The target is 2-oxo-4-hydroxy-4-carboxy-5-ureidoimidazoline decarboxylase from Pseudomonadota.

Target sequence (residues unprefixed): MSVSDGRRMSLTELNALPGDELVRRLGSVFEHSPWVAEGAGAARPFADFDAAHAAMMSVVLARSVDDQIAFLRAHPRLASRSRREAALAVESQAEQKAAGLDGVEEEKGELLDLLNRQYEERFGFPFIIAARENTIDSIIEALRRRMTASRDEEIAEALRQIATITRWRLGDLLETER

Starting antibody Fv (H: heavy, L: light, each numbered sequentially): VH: EVQLQQSGAELVKPGASVKLSCTASGFSITDYSIHWVKQRPEQGLEWIGRINADNSHTKYDPKFQGKATITADTSSNTAYLQLSSLTSEDTAVYYCARLFYTSYWGQGTTLTVSS VL: DIVLTQSQKFMSTSVGDRVSVTCKASQNILYFLAWYQQKPGQSPKALIYSAVRRQSGVPDRFTGSGSGTDFTLTISNVQSEDLAEYFCQQFFSFPLTFGGGTKLEIK

Predicted complex (target, then binder):
């Protein structure tokens, strides 16, 4: 259960956490990847929110391409409501709900499922997009457009989307601080 | 081992067109984008565009739209850069490359546009 | 377009020294930056990708660091064969862009 245990914490509190507590408190930021929070702890104390997020992203971005692909594969697929709800973490479901994906018309939901399968067949990892910044129509358009990229271009794009998603998740856990 | 072998130097007149080639070995151009880059001493390195040869999809820097046409022939594992309506501004060394993550560069092709 | 600025156009050093080449991006590009070496009359040669990862075959004396907007290529124990121009390049977004270069001279 990666749901927060209540109160947002300050950056000062984050910087002072024991290592196992740091991993527990940040565990929901990166999908099924507690090693990211573990690795970022070595860069404490963080100077600000952006430094904390950058430290977490740097753990991923410094890994080999194969490790990055494995990291991407750990992320949930965008899907029709019934199938994906069974597989998603709480924070991922809230993000899709904010984008209106839980109210998607059945015809658009089936199209999204088809495009996701085609994407995964082509690239070997799920389609990743920051759902809060997109409508269902813009997500479908992005899927079609990104299908034309090479694999190396799409790995980079997926990681840029992860940076956006994880920045929001980290912001949900921390107090705003200067 | 990964290599990109480019065609030889070209001397052409203004107004003409030229087509430069880049043959890959050690990988398939259907697996990796081939990029083209222009280098002039005062202007540095300028990205022209790239092609995904598996679907022939191209992307160009707007500065080269209409000037450059990138194509590929998957059977010969070769990418091409065609430059049209040549002027003295097109005199440069042109490289093909793989540029995302690990990168590999061709040896360059010198193009001289002279009347 | 993302502008990459290499503020030092020329640097001079001696064999055995440690030098640092800097590159500043006009916006946050995370780690999506590469470093190249270009010797006179030759094509660029890859040194570093993802800001910090050495490409295969590159000597350990070449180290990349930084993220976001500020990046550094450090050459420790400089050798005479390191006489070259060094460029950064971003692959965060199209169009791909390059820094203006830093020429390293060996005294």
């Amino acid at each position: 259960m990666s749901v927060s245990d209540g109160r947002r914490m300050s950056l000062t509190e984050l910087n002072a956490l024991p290592g196992d507590e740091l991993v527990r408190r940040l565990g929901s930021v990166f999908e099924h990847s507690p090693w990211v929070a573990e690795g970022a702890g070595a860069a404490r104390p963080f100077a600000d929110f952006d430094a904390a997020h950058a430290a977490m992203m740097s753990v991923v971005l410094a890994r080999s391409v194969d490790d990055q692909i494995a990291f991407l594969r750990a992320h949930p697929r965008l899907a029709s409501r019934s199938r994906r709800e069974a597989a998603l973490a709480v924070e991922s479901q809230a993000e899709q709900k904010a984008a209106g994906l839980d109210g998607v018309e059945e015809e658009k939901g089936e199209l999204l499922d088809l495009l996701n399968r085609q994407y995964e067949e082509r690239f070997g990892f799920p389609f990743i997009i920051a759902a809060r910044e997109n409508t269902i129509d813009s997500i479908i358009e992005a899927l079609r457009r990104r299908m034309t990229a090479s694999r190396d271009e799409e790995i980079a794009e997926a990681l840029r989307q992860i940076a956006t998603i994880t920045r929001w998740r980290l912001g949900d856990l921390l107090e705003t601080e200067r | 081992e990964v290599q990109l072998q480019q065609s030889g130097a070209e001397l052409v007149k203004p107004g003409a067109s030229v087509k430069l080639s880049c043959t890959a070995s050690g990988f398939s151009i259907t697996d990796y984008s081939i990029h083209w880059v222009k280098q002039r001493p005062e202007q540095g390195l300028e990205w022209i565009g790239r092609i995904n040869a598996d679907n022939s999809h191209t992307k160009y820097d707007p500065k080269f739209q209409g000037k450059a046409t990138i194509t590929a022939d998957t059977s010969s594992n070769t990418a091409y850069l065609q430059l049209s309506s040549l002027t003295s501004e097109d005199t440069a060394v042109y490289y093909c490359a793989r540029l995302f993550y690990t990168s590999y560069w061709g040896q360059g092709t010198t193009l001289t546009v002279s009347s | 377009d993302i502008v990459l600025t290499q503020s030092q156009k020329f640097m001079s050093t001696s064999v055995g020294d440690r030098v640092s080449v800097t590159c500043k991006a006009s916006q946050n590009i995370l780690y999506f930056l590469a470093w190249y070496q270009q010797k006179p009359g030759q094509s660029p040669k890859a040194l570093i990708y993802s800001a910090v990862r050495r490409q295969s075959g590159v000597p350990d004396r070449f180290t990349g660091s930084g993220s976001g907007t500020d990046f550094t290529l450090t050459i420790s124990n400089v050798q005479s064969e390191d006489l070259a121009e060094y460029f950064c390049q971003q692959f965060f977004s199209f169009p791909l862009t390059f820094g203006g270069g830093t020429k390293l001279e060996i005294k």

All structures and binding outcomes here are computer predictions rather than measurements.

## Round 1: L:F94

What does F to H at position L:94 do?

Prediction: It is expected to hurt. L:F94 rests against the target's E153, while histidine cannot be placed reliably, leaving the cause uncertain. The starting design remains the reference, the best design so far.

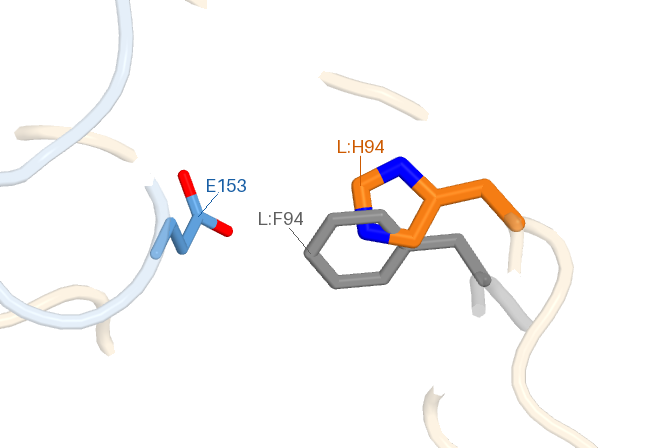
F (gray) to H (orange) at position L:94, with target E153 in blue. Only one of the repeated predictions is pictured each time, with dashes for its possible hydrogen bonds; a bond that most other predictions lack is treated as absent in the text.

## Round 2: H:Y101

How does Y to N at position H:101 fare?

Prediction: Little change is expected, so tyrosine stays. Its ring lies against V65, I155 and A156, whereas asparagine only grazes Q68. New hydrogen bonds elsewhere, to D152 and E153, may offset the lost packing.

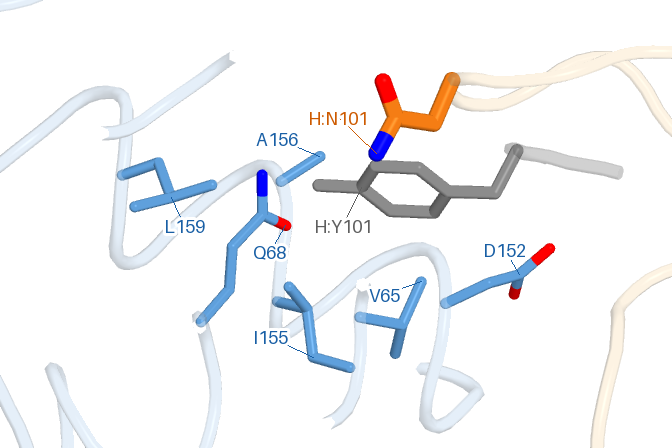
Y to N at position H:101, with target V65, Q68, I155 and A156.

## Round 3: H:N52

What about N to V at position H:52?

Prediction: This substitution is expected to help, and it joins the reference. Asparagine touches S150 and hydrogen-bonds to the T148 backbone. Valine gives up that bond but packs against both A149 and S150, suggesting that a compact nonpolar group suits this target loop. Elsewhere, L:L30 gains contact with R160, and H:S33 loses its bond to S150.

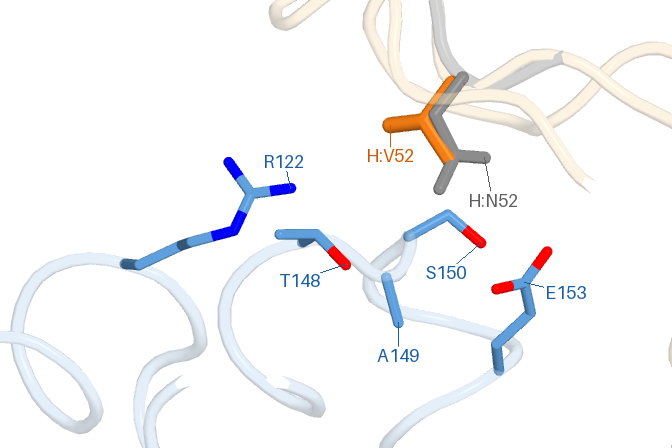
N to V at position H:52, with target T148, A149 and S150.

## Round 4: L:R53

Does R to Q at position L:53 matter?

Prediction: It is expected to be roughly neutral, and arginine remains. Arginine contacts A62 and hydrogen-bonds to its backbone, while glutamine merely brushes L61 and A62. The contacts do not explain why that loss is tolerated.

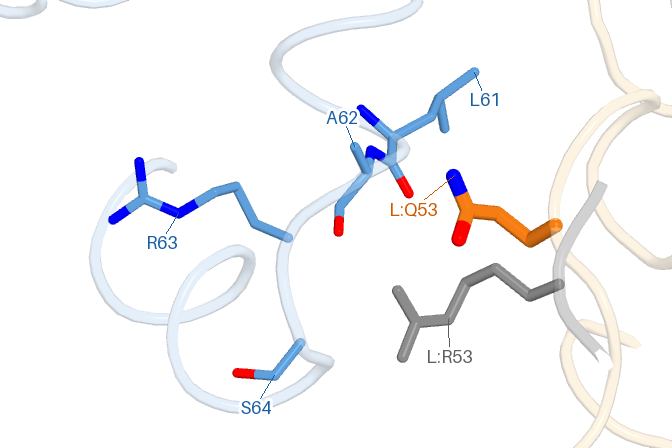
R to Q at position L:53, with target L61 through S64.

## Round 5: H:R50

What follows from R to T at position H:50?

Prediction: Threonine is expected to hurt badly and is dropped. Arginine lies against E153 and forms a salt bridge with it. Threonine's placement is uncertain, but it is uncharged and probably too short to reach the carboxylate.

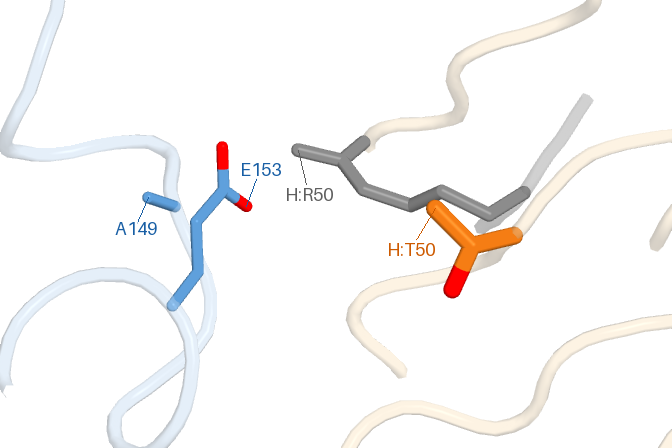
R to T at position H:50, with target A149 and E153.

## Round 6: H:V52

How does V to Y at position H:52 compare?

Prediction: The swap is expected to hurt, so valine stays. Both residues contact A149 and S150, and L:V52 even gains contact with A62. The contacts offer no clear explanation, though the bulky ring may fit this loop less comfortably.

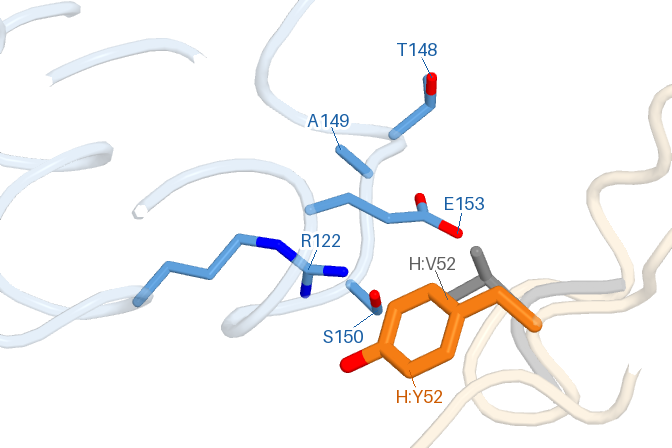
V to Y at position H:52, with target A149 and S150.

## Round 7: L:F91

What happens with F to W at position L:91?

Prediction: Tryptophan is expected to help and enters the reference. Phenylalanine only skims R160, and tryptophan sits just as lightly on A156 and R160, so the benefit may be indirect. L:L30 now meets L61, L:V52 meets A62 and L:R53 meets S64, although H:Y101 loses A156.

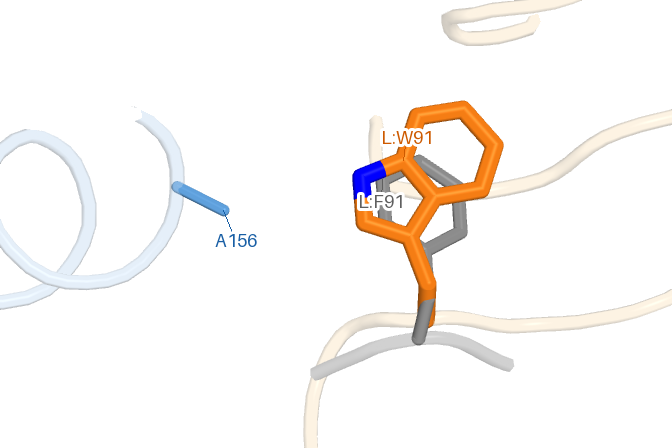
F to W at position L:91, with target A156.

## Round 8: L:R53

What does R to Q at position L:53 do in the current reference?

Prediction: This time it is expected to hurt, and arginine is kept. Glutamine preserves the hydrogen bond to the A62 backbone but loses the packing along A62, R63 and S64. Arginine covers more of this stretch than in round 4, which may make it costlier to replace.

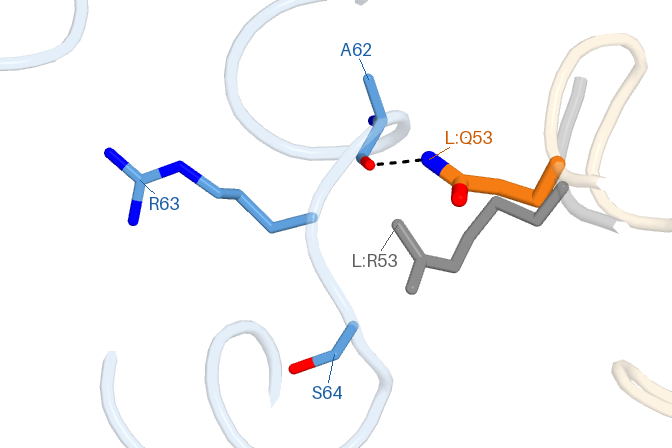
R to Q at position L:53, with target A62, R63 and S64.

## Round 9: L:Y31

What comes of Y to M at position L:31?

Prediction: The substitution is expected to help and is carried forward. Methionine keeps tyrosine's contacts with S58 and L61 and adds A62. A flexible, nonpolar chain may follow this helix surface better than a rigid ring.

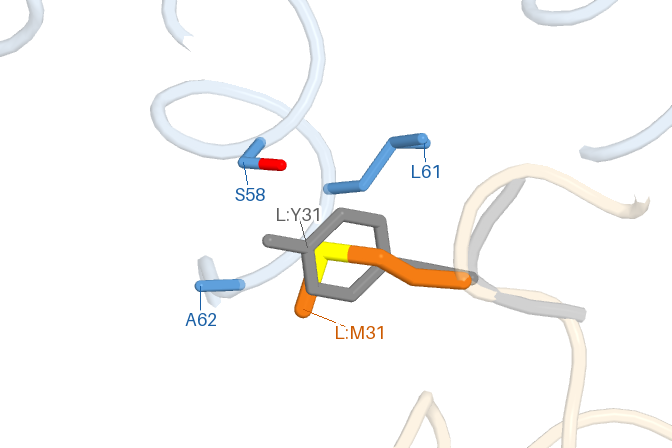
Y to M at position L:31, with target S58, L61 and A62.

## Round 10: L:M31

And M to L at position L:31?

Prediction: No real difference is expected, so methionine remains. Leucine also covers S58, L61 and A62, suggesting that either nonaromatic, hydrophobic side chain suits this patch.

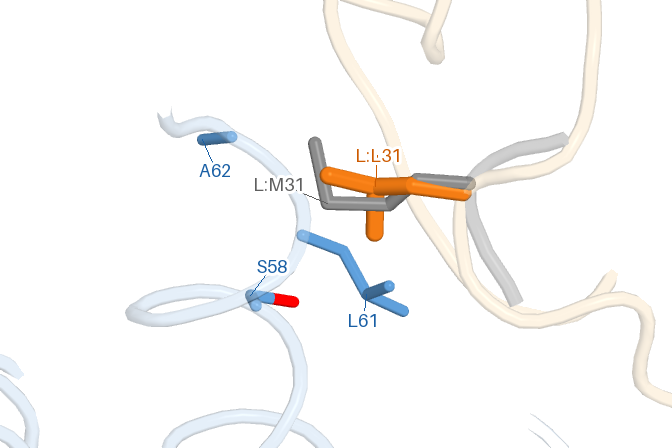
M to L at position L:31, with target S58, L61 and A62.

## Round 11: H:S33

How does S to L at position H:33 play out?

Prediction: It is expected to hurt a great deal, and serine stays. Leucine replaces a hydrogen bond to E153 with packing against S150 and E153. Meanwhile, H:Y32 loses its packing with D152, H:R50 with E153 and H:V52 with A149. The larger, greasy group probably crowds this polar spot.

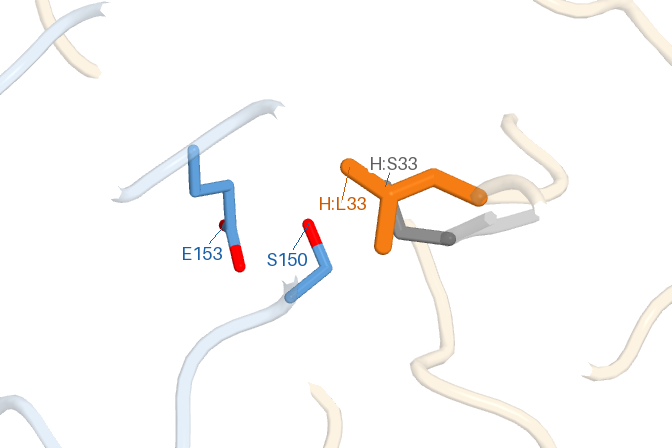
S to L at position H:33, with target S150 and E153.

## Round 12: H:V52

What about going back, with V to N at position H:52?

Prediction: The reversal is expected neither to help nor to hurt, so valine is retained. Asparagine loses A149, keeps S150 and hydrogen-bonds to the T148 backbone and E153. The E153 bond, which it lacks in the starting design, may explain why it matches valine here but not in round 3.

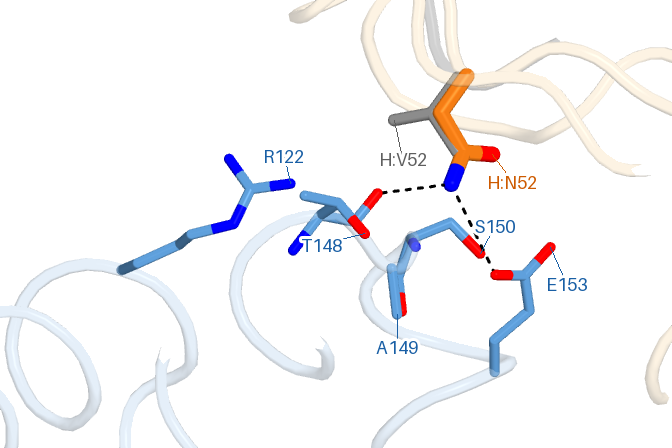
V to N at position H:52, with target T148, A149, S150 and E153.

## Round 13: H:S33

What is the effect of S to G at position H:33?

Prediction: Binding is expected to hold steady, and the reference stands. Glycine loses the hydrogen bond to E153 and hardly reaches S150. Together with the leucine result, this suggests that small size matters more here than the bond.

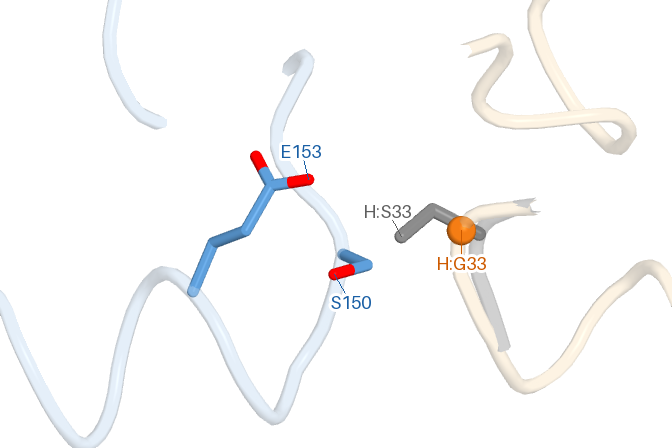
S to G at position H:33, with target S150 and E153.

## Round 14: H:R50

Where does R to Q at position H:50 lead?

Prediction: It is expected to make little difference, and arginine stays. Glutamine trades the salt bridge and packing with E153 for a hydrogen bond, while H:K59 forms its own salt bridge to E153. H:S33 loses its bond to E153, and H:F100 its contact with A156. Glutamine's reach and the lysine's charge may together explain why it is tolerated when threonine is not.

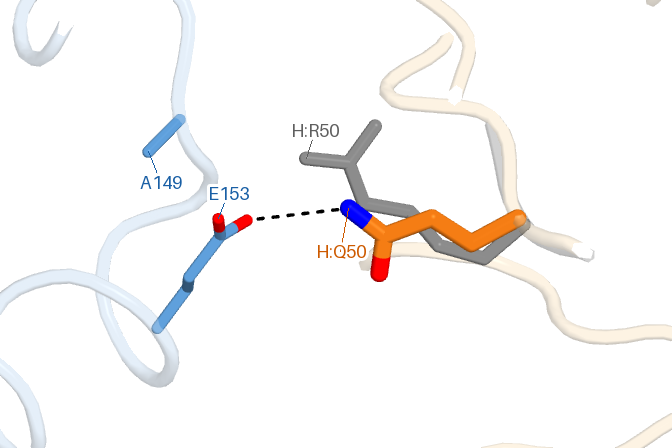
R to Q at position H:50, with target A149 and E153.

## What the predictions favor

The best design combines N to V at position H:52, F to W at position L:91 and Y to M at position L:31. Its interface is modelled with confidence, and its predicted binding is far better than the starting design's.

Final sequence: VH: EVQLQQSGAELVKPGASVKLSCTASGFSITDYSIHWVKQRPEQGLEWIGRIVADNSHTKYDPKFQGKATITADTSSNTAYLQLSSLTSEDTAVYYCARLFYTSYWGQGTTLTVSS VL: DIVLTQSQKFMSTSVGDRVSVTCKASQNILMFLAWYQQKPGQSPKALIYSAVRRQSGVPDRFTGSGSGTDFTLTISNVQSEDLAEYFCQQWFSFPLTFGGGTKLEIK

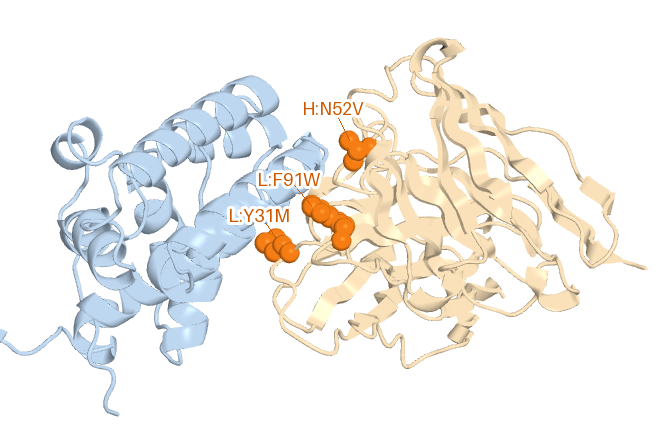
The final complex, with the target pale blue, the binder pale orange and the substituted side chains as orange spheres.

Around the target's E153, the predictions favor a long polar or positive side chain at H:50 and a small one at H:33, with phenylalanine retained at L:94. The A149–S150 loop suits a compact residue at H:52: valine or, in some contexts, asparagine.

Along S58 to S64, they favor methionine or leucine at L:31 and arginine at L:53, perhaps supported indirectly by tryptophan at L:91. The H:D54 salt bridge to R122 and the aromatic packing of H:F100 and L:F32 around A156 also carry the modelled interface, though these positions are untested.

The substitutions to avoid most are threonine at H:50 and leucine at H:33, followed by tyrosine at H:52, histidine at L:94 and, once L:W91 is present, glutamine at L:53.